# Mutating a nanobody against a plasmid stabilization protein

The starting design was a 123-residue nanobody (VHH), modelled with its CDR3 loop lying across helices and a strand of the plasmid stabilization protein from Elstera cyanobacteriorum.

Target sequence: MGLAHRLLIRPVAETDLATLGDYLAARYGETVALGALSKIEHVAALITETPQLGRSLDEILQGIRCFPCGPSLIFYQVTDTAVDIVRVLDARRDWIKLLLSAL

Starting nanobody: QVQLQESGGGLVQAGGSLRLSCTTSGLDLSRYTMSWFRQAPGEEREFVGAIRWSSGSTDYADSVKGRFTISRDNAKNTFYLQMNSLKTEDTAVYYCAATVFYSARGPNMYSYWGQGTQVTVSS

Computed backbone of the complex, before any changes:
Amino acid sequence: MGLAHRLLIRPVAETDLATLGDYLAARYGETVALGALSKIEHVAALITETPQLGRSLDEILQGIRCFPCGPSLIFYQVTDTAVDIVRVLDARRDWIKLLLSAL
Amino acid sequence: QVQLQESGGGLVQAGGSLRLSCTTSGLDLSRYTMSWFRQAPGEEREFVGAIRWSSGSTDYADSVKGRFTISRDNAKNTFYLQMNSLKTEDTAVYYCAATVFYSARGPNMYSYWGQGTQVTVSS
Repeated sequence: MGLAHRLLIRPVAETDLATLGDYLAARYGETVALGALSKIEHVAALITETPQLGRSLDEILQGIRCFPCGPSLIFYQVTDTAVDIVRVLDARRDWIKLLLSAL
Repeated sequence: QVQLQESGGGLVQAGGSLRLSCTTSGLDLSRYTMSWFRQAPGEEREFVGAIRWSSGSTDYADSVKGRFTISRDNAKNTFYLQMNSLKTEDTAVYYCAATVFYSARGPNMYSYWGQGTQVTVSS
């Protein structure tokens, strides 16, 4: 349970989170930014505990799963030991293009 | 490569004090929350406390509030756990860890870990 899967975050996904936080803080203030990032943290914990929760996107990119969090989509892969967050993208953007270009 | 290295562990009598250090390399610490965890034999890793590097904001487990203090030294990429009024139940291996998240207390939410340093509190 606690050590069944570890959460890993790819560098590009870390940048996605930082960019989202910076954008929200500049536009709506620090409290809104922290709230949004906190919701993503909660969803990441759910995914880590139950990796199969997200929808499979094998038709787009083999092995990728997707789970929504408010206006964002969390894209991840699952290994025997880890949940690896690949990207965190706004659902209203052309995220298929962005997801494929990151890879 | 990211490296986290704990130091300062040892043997101390109950009621005493000890300071642990965690030196880091390979991270832009302004993007991370740095935390201390501890693990006693036969138990799971337990959250002790955290500091958000950019703000200096701290968070502590209830079992250590008022006794333990976390601080940071930006120039040395090092953060500390000052442990006062130690009790025998504080005996554990202490680990430092890093996450991009602000409020994570579960060890599975932490991507980077040190190898641990032993703290033993004798009665």

All structures were predicted, and effects on binding were computed from them rather than measured. Numbering runs sequentially along each chain and follows no antibody scheme.

In CDR3, Phe101 lay against target Leu7, Ile9, Glu41 and Ala44, with Met109 beside it on target Leu7, Ala44 and Ala45. Binder Tyr102 rested on target Leu34, while the backbone of binder Ser103 and Ala104 hydrogen-bonded to target Glu41. The nanobody's Asn108 and Ser111 hydrogen-bonded along the target's strand, and its Tyr32 and Val100 met target Glu14.

## Round 1: Tyr32Arg

Relative to the running best, Tyr32Arg seemed to leave predicted complex formation about the same. In CDR1, the tyrosine's hydrogen bond to target Glu14 became a salt bridge. The pose shifted, pairing binder Arg31 with target Asp22 and Glu30 but removing some CDR3 contacts with target Leu7 and Ala44. Gains and losses may have cancelled, and the starting design was retained.

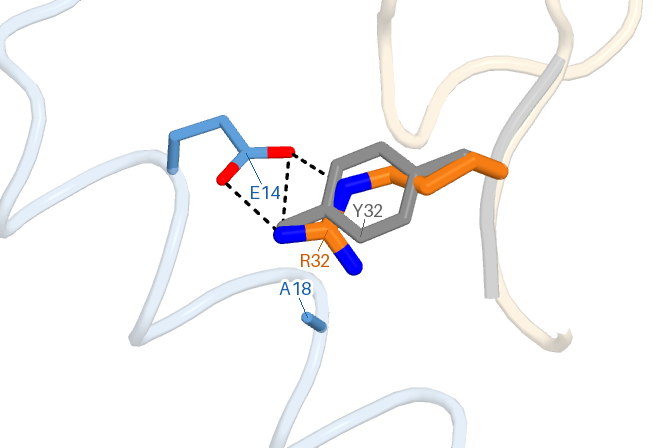
Tyr32Arg near target Glu14 and Ala18, with the old binder laid onto the new pose, the old side chain gray, the new one orange and target residues blue. Each close-up shows one of several predicted models, with close polar atoms joined by dashes; the text follows the consensus of the predictions, so the two can differ.

## Round 2: Phe101Leu, Ser103Asn and Asn108Leu

The predicted interaction made by the Phe101Leu, Ser103Asn and Asn108Leu variant lost strength against the running best. Binder Asn108 had paired backbones with target Leu7, touched target Thr48 and hydrogen-bonded to target Glu49. Leucine cannot make that last bond, and it would fill less of Phe101's site. However, the variant could not be placed reliably, and no single mutation could be blamed.

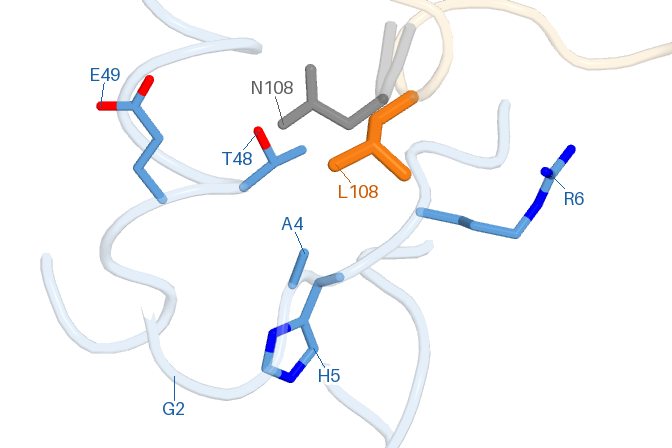
Asn108Leu with target His5, Arg6, Thr48 and Glu49 among the residues drawn.

## Round 3: Phe101Asp

With Phe101Asp present, the binder's hold was predicted to loosen sharply. The variant's position on the target was uncertain, so its contacts could not be read. Replacing an aromatic ring with a short, charged side chain probably suited neither the nonpolar patch of target Leu7, Ile9 and Ala44 nor the neighbouring Glu41.

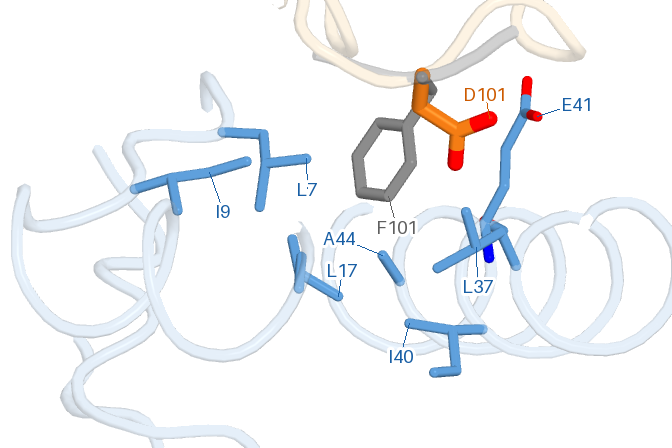
Phe101Asp laid onto the earlier design's pose, among target residues including Leu7, Ile9, Glu41 and Ala44.

## Round 4: Tyr32Arg, Ser54Leu and Ser111Gln

Relative to the running best, Tyr32Arg, Ser54Leu and Ser111Gln together seemed to favor complex formation in the model. Binder Arg32 formed a salt bridge with target Glu14, and binder Arg31 gained one with target Asp22. Gln111 leaned on target Ile9, whereas the serine had hydrogen-bonded to target Arg6 and Leu7. Position 54, in CDR2, had no consistent contact before or after. Tyr32Arg alone had been neutral, but this round could not apportion the credit. All three mutations were carried forward.

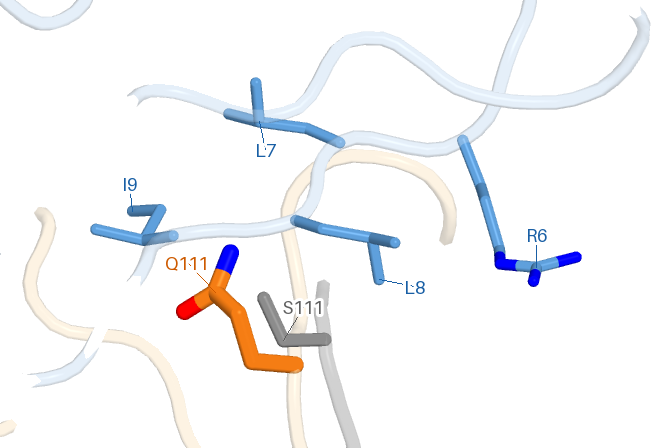
Ser111Gln beside target Arg6, Leu7, Leu8 and Ile9.

## Round 5: Arg31Asn

The modelled interaction of the Arg31Asn variant roughly kept the strength of the running best. The CDR1 arginine had touched target Ala18 and paired with target Asp22, while asparagine only grazed Ala18. That salt bridge apparently contributed little in this design, perhaps because water competes for exposed charges. Arg31 stayed.

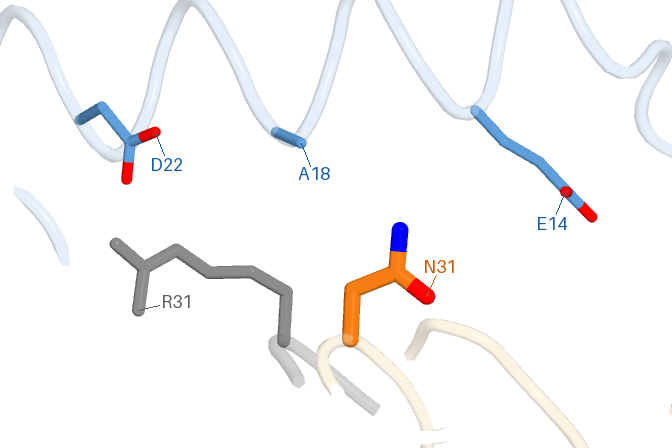
Arg31Asn near target Glu14, Ala18 and Asp22.

## Round 6: Ser103Tyr

With Ser103Tyr in place, the binder's hold was expected to tighten greatly. This CDR3 position kept its backbone hydrogen bond to target Glu41, and the new ring settled against Ser38 and Glu41 on the target helix. Elsewhere, binder Arg31 reached target Gly21 and Glu30, and binder Tyr112 hydrogen-bonded to target Glu14. The ring probably covered surface that serine could not reach and helped seat the other contacts. The variant became the running best.

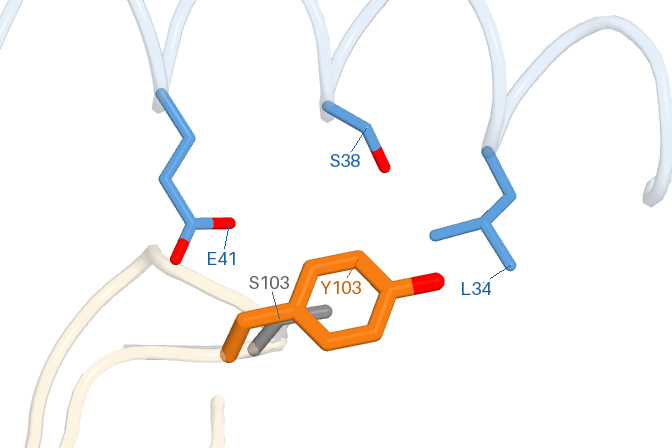
Ser103Tyr beside target Leu34, Ser38 and Glu41.

## Round 7: Tyr103Trp

Compared with the running best, Tyr103Trp was predicted to strongly disfavor complex formation. Tryptophan kept the tyrosine's contacts and added target Leu34. However, binder Arg31 lost its packing against target Gly21 and its salt bridge to target Glu30, and binder Val100 left target Leu17. The larger ring may have fitted locally at the expense of the wider interface.

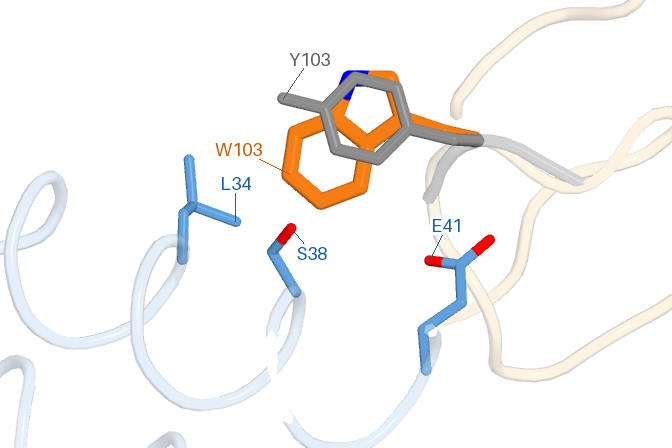
Tyr103Trp with target Leu34, Ser38 and Glu41.

## Round 8: Tyr103Ala

The computed interaction of the Tyr103Ala variant lost much strength against the running best. Alanine preserved the backbone hydrogen bond to target Glu41 but gave up the ring's packing, and binder Arg31 and Val100 suffered the same losses as with tryptophan. Taken with serine, this suggested a size preference that tyrosine met and the others missed from either side.

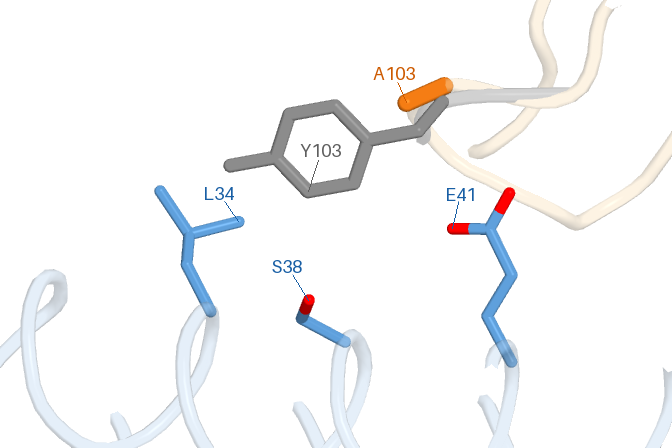
Tyr103Ala near target Leu34, Ser38 and Glu41.

## Round 9: Gln111Ser

With the reversion Gln111Ser, the binder's modelled hold loosened greatly. In the running best, glutamine lay against target Ile9 and hydrogen-bonded to the backbone of target Leu7. Serine bonded instead to the target's Ile9 backbone and Glu14, and binder Asn108 lost its bond to the target's His5 backbone. Although other contacts appeared, glutamine's longer reach seemed to secure CDR3 along the strand better.

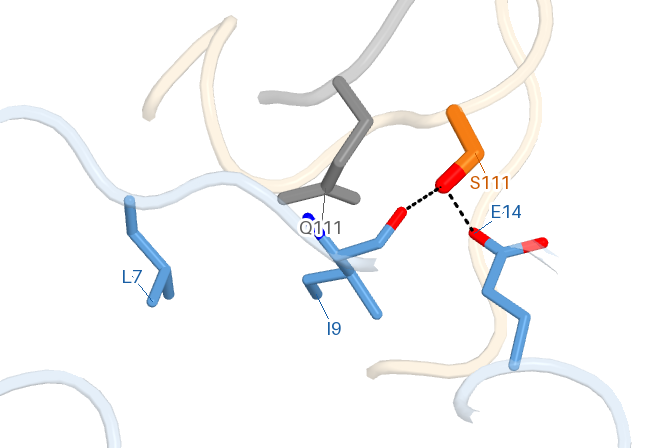
Gln111Ser beside target Leu7, Ile9 and Glu14.

## Round 10: Tyr102Asn

Relative to the running best, Tyr102Asn seemed to disfavor predicted complex formation. The position's backbone hydrogen bond to target Glu41 survived, but its contact with target Leu34 vanished. Binder Arg31 also lost contacts with target Gly21 and Glu30, and binder Tyr112 lost its bond to target Glu14. A small polar amide was probably a poor substitute for a ring against leucine.

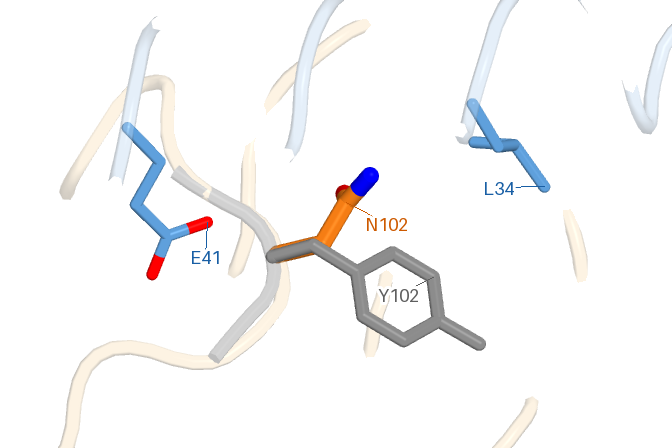
Tyr102Asn with target Leu34 and Glu41.

## Round 11: Arg31Phe

The interaction made by the Arg31Phe variant was computed to be far weaker than that of the running best. By now the arginine lay over target Ala18 and Gly21, hydrogen-bonded to that glycine's backbone, and paired with target Asp22 and Glu30. The variant yielded no dependable pose. A rigid, nonpolar ring presumably suited this acidic patch poorly, whereas the polar asparagine had been tolerated in an earlier design.

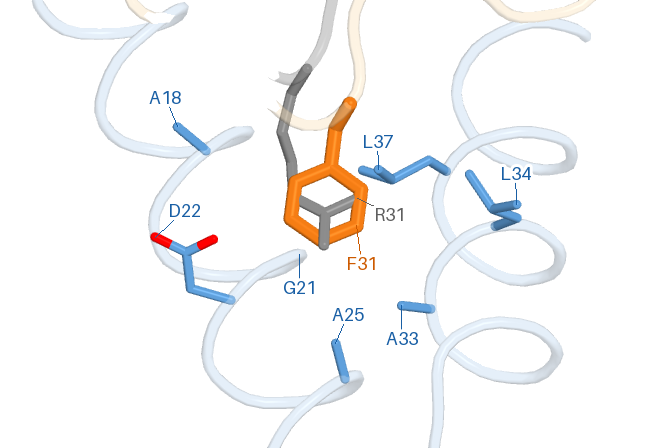
Arg31Phe among target residues including Ala18, Gly21, Asp22 and Ala25.

## Round 12: Tyr112Lys

Once Tyr112Lys was introduced, the binder's hold was predicted to loosen markedly. This tyrosine, at the end of CDR3, had both rested on and hydrogen-bonded to target Glu14. Lysine found no lasting partner, and binder Arg31 again lost contacts with target Gly21 and Glu30. A complementary charge on a flexible chain apparently could not replace a well-placed ring and hydroxyl.

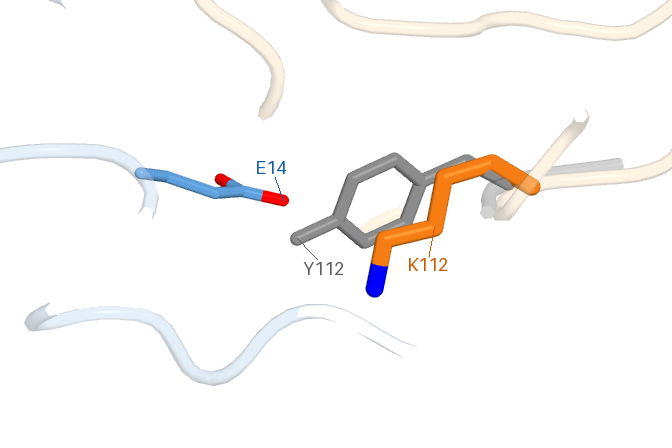
Tyr112Lys with target Glu14.

## Round 13: Arg31Pro

Against the running best, Arg31Pro seemed to strongly disfavor complex formation in the model. Proline kept none of the arginine's contacts with target Ala18, Gly21, Asp22 and Glu30, and binder Val100 parted from target Leu17. Like phenylalanine, proline offers no polar side chain to this patch, and it may also have constrained the CDR1 backbone.

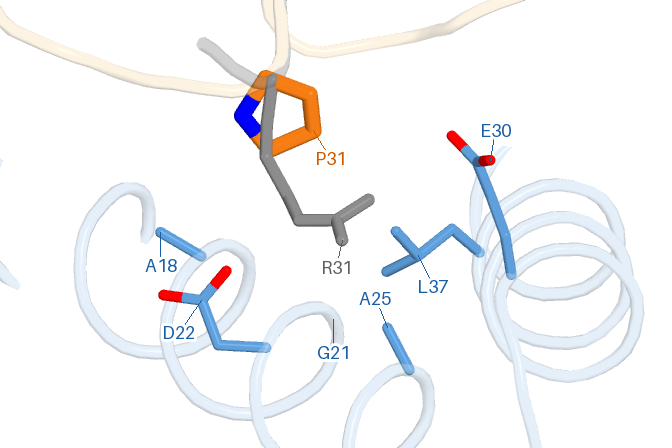
Arg31Pro with target residues including Ala18, Gly21, Asp22 and Glu30.

## Round 14: Ser55Asp

The predicted interaction of the Ser55Asp variant gained strength over the running best. Neither residue at this CDR2 position touched the target consistently, and binder Val100 lost its contact with target Leu17. The contacts therefore did not explain the gain. Asp55 was carried forward.

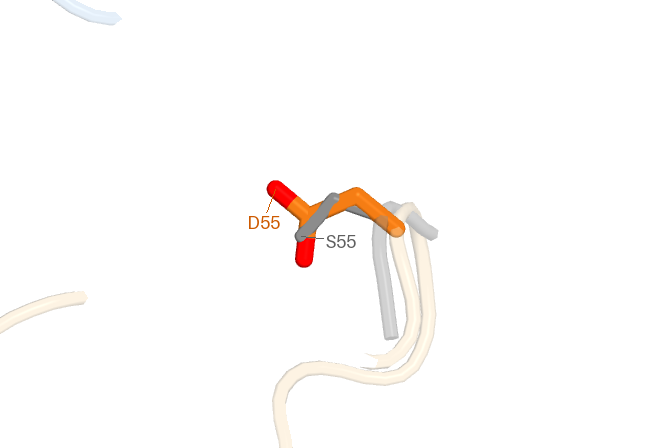
Ser55Asp, with no target residue close enough to be drawn.

## Round 15: Tyr102Asp

With Tyr102Asp present, the binder's hold was expected to loosen greatly. Aspartate kept the backbone bond to target Glu41 but lost target Leu34. New packing by binder Leu54, Val100 and Phe101 did not make up the difference. As with asparagine, nonpolar contact was missing, and a negative charge near target Glu41 may have added repulsion.

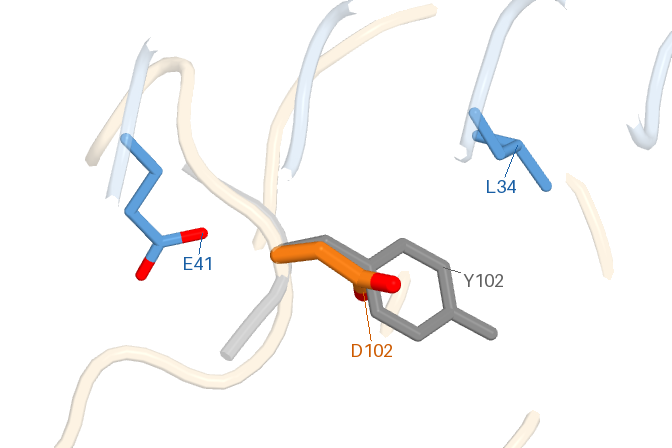
Tyr102Asp near target Leu34 and Glu41.

## Round 16: Phe101Tyr

Relative to the running best, Phe101Tyr was predicted to strongly disfavor complex formation. Phenylalanine had nestled among target Leu7, Ile9, Glu41 and Ala44, whereas the variant could not be positioned with confidence. The site may have had neither room nor a partner for the added hydroxyl.

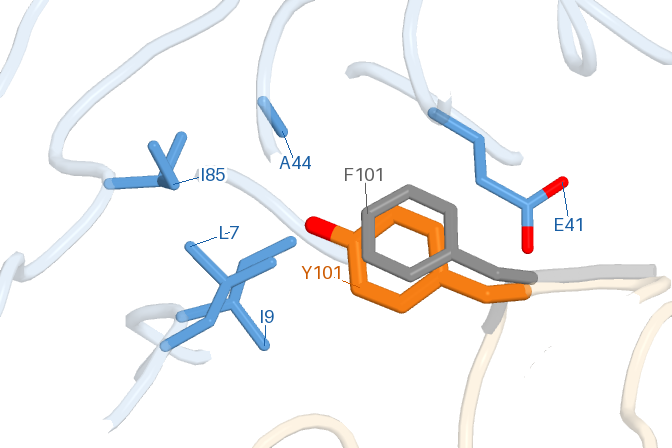
Phe101Tyr with target Leu7, Ile9, Glu41, Ala44 and Ile85.

## Round 17: Phe101Ile

The modelled interaction of the Phe101Ile variant fell far below the running best in strength. Isoleucine still met target Leu7 and Glu41 but no longer reached Ile9 or Ala44. Next door, binder Tyr102 and Tyr103 lost target Leu34 and Ser38, respectively. Hydrophobicity alone seemed insufficient without phenylalanine's length and flat shape.

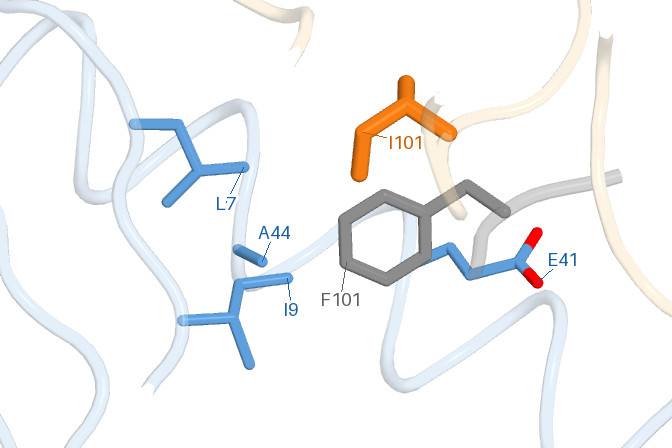
Phe101Ile with target Leu7, Ile9, Glu41 and Ala44.

## Round 18: Met109Ile

With Met109Ile in place, the binder's computed hold loosened sharply. Methionine had stretched from Leu7 on the target's strand to Ala44 and Ala45 on its helix. Isoleucine reached only Leu7, and binder Gln111 lost its hydrogen bond to that residue's backbone. The shorter, branched side chain probably could not span the gap.

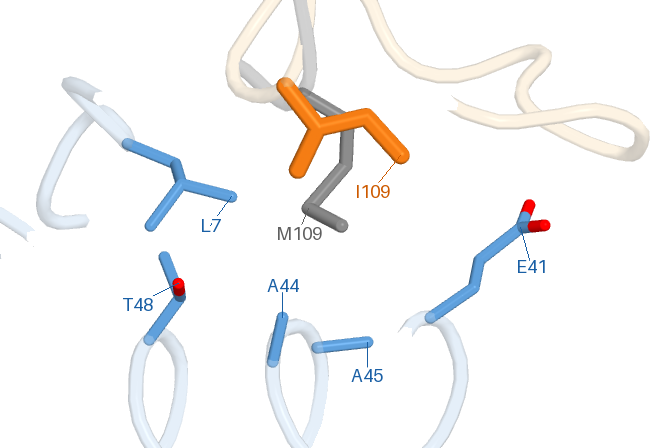
Met109Ile among target Leu7, Glu41, Ala44, Ala45 and Thr48.

## Round 19: Tyr102Val

Compared with the running best, Tyr102Val seemed to disfavor modelled complex formation. Valine retained both the contact with target Leu34 and the backbone bond to target Glu41. Some packing appeared elsewhere, but binder Tyr103 stopped leaning on target Glu41 and binder Asn108 lost its bond to target His5. A small nonpolar side chain apparently replaced the ring only in part.

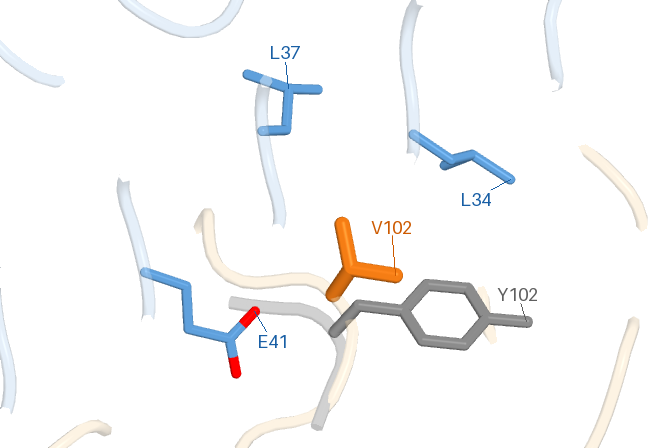
Tyr102Val beside target Leu34, Leu37 and Glu41.

## The final design

The best design overall came from round 14 and carried Tyr32Arg, Ser54Leu, Ser55Asp, Ser103Tyr and Ser111Gln. It was predicted to bind far better than the start, with a confidently modelled interface.

Final nanobody: QVQLQESGGGLVQAGGSLRLSCTTSGLDLSRRTMSWFRQAPGEEREFVGAIRWLDGSTDYADSVKGRFTISRDNAKNTFYLQMNSLKTEDTAVYYCAATVFYYARGPNMYQYWGQGTQVTVSS

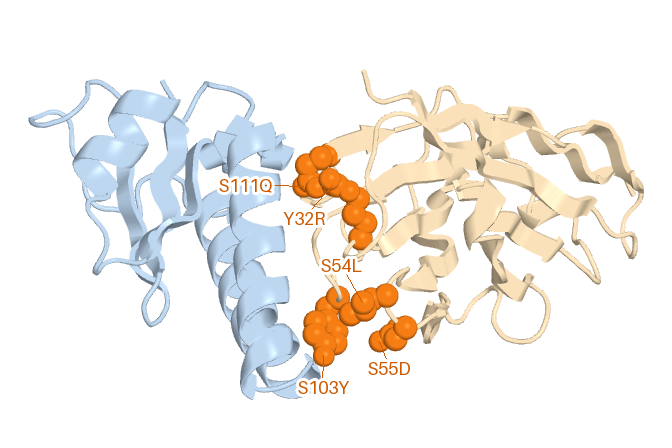
The whole final complex, with the target pale blue, the binder pale orange and side chains that differ from the start as orange spheres.

## What this target wants from a binder

The predictions favored an interface carried by CDR3, with closely fitted nonpolar side chains between the target's strand and helix. Binder position 101 did best with phenylalanine, and 109 with the long, flexible methionine. Tyrosine was preferred at binder positions 102 and 103, covering target Leu34, Ser38 and Glu41 while the loop's backbone hydrogen-bonded to that glutamate. Along the target's strand, the models favored binder Gln111, accompanied by the backbone pairing of binder Asn108.

Around this core, binder Tyr112 and Arg32 met target Glu14, and binder Arg31 met target Asp22 and Glu30. Salt bridges alone did not ensure a predicted gain: Arg32 was neutral by itself, and asparagine could replace Arg31 before Tyr103 arrived. In CDR2, Asp55 helped for no visible reason, and Leu54 was never tested alone.

On the binder, the predictions argued against aspartate at 101 or 102, an added hydroxyl at 101, and short branched side chains at 101, 102 or 109. They also disfavored shrinking 102 or 111, shrinking or enlarging 103, lysine at 112, and phenylalanine or proline at 31.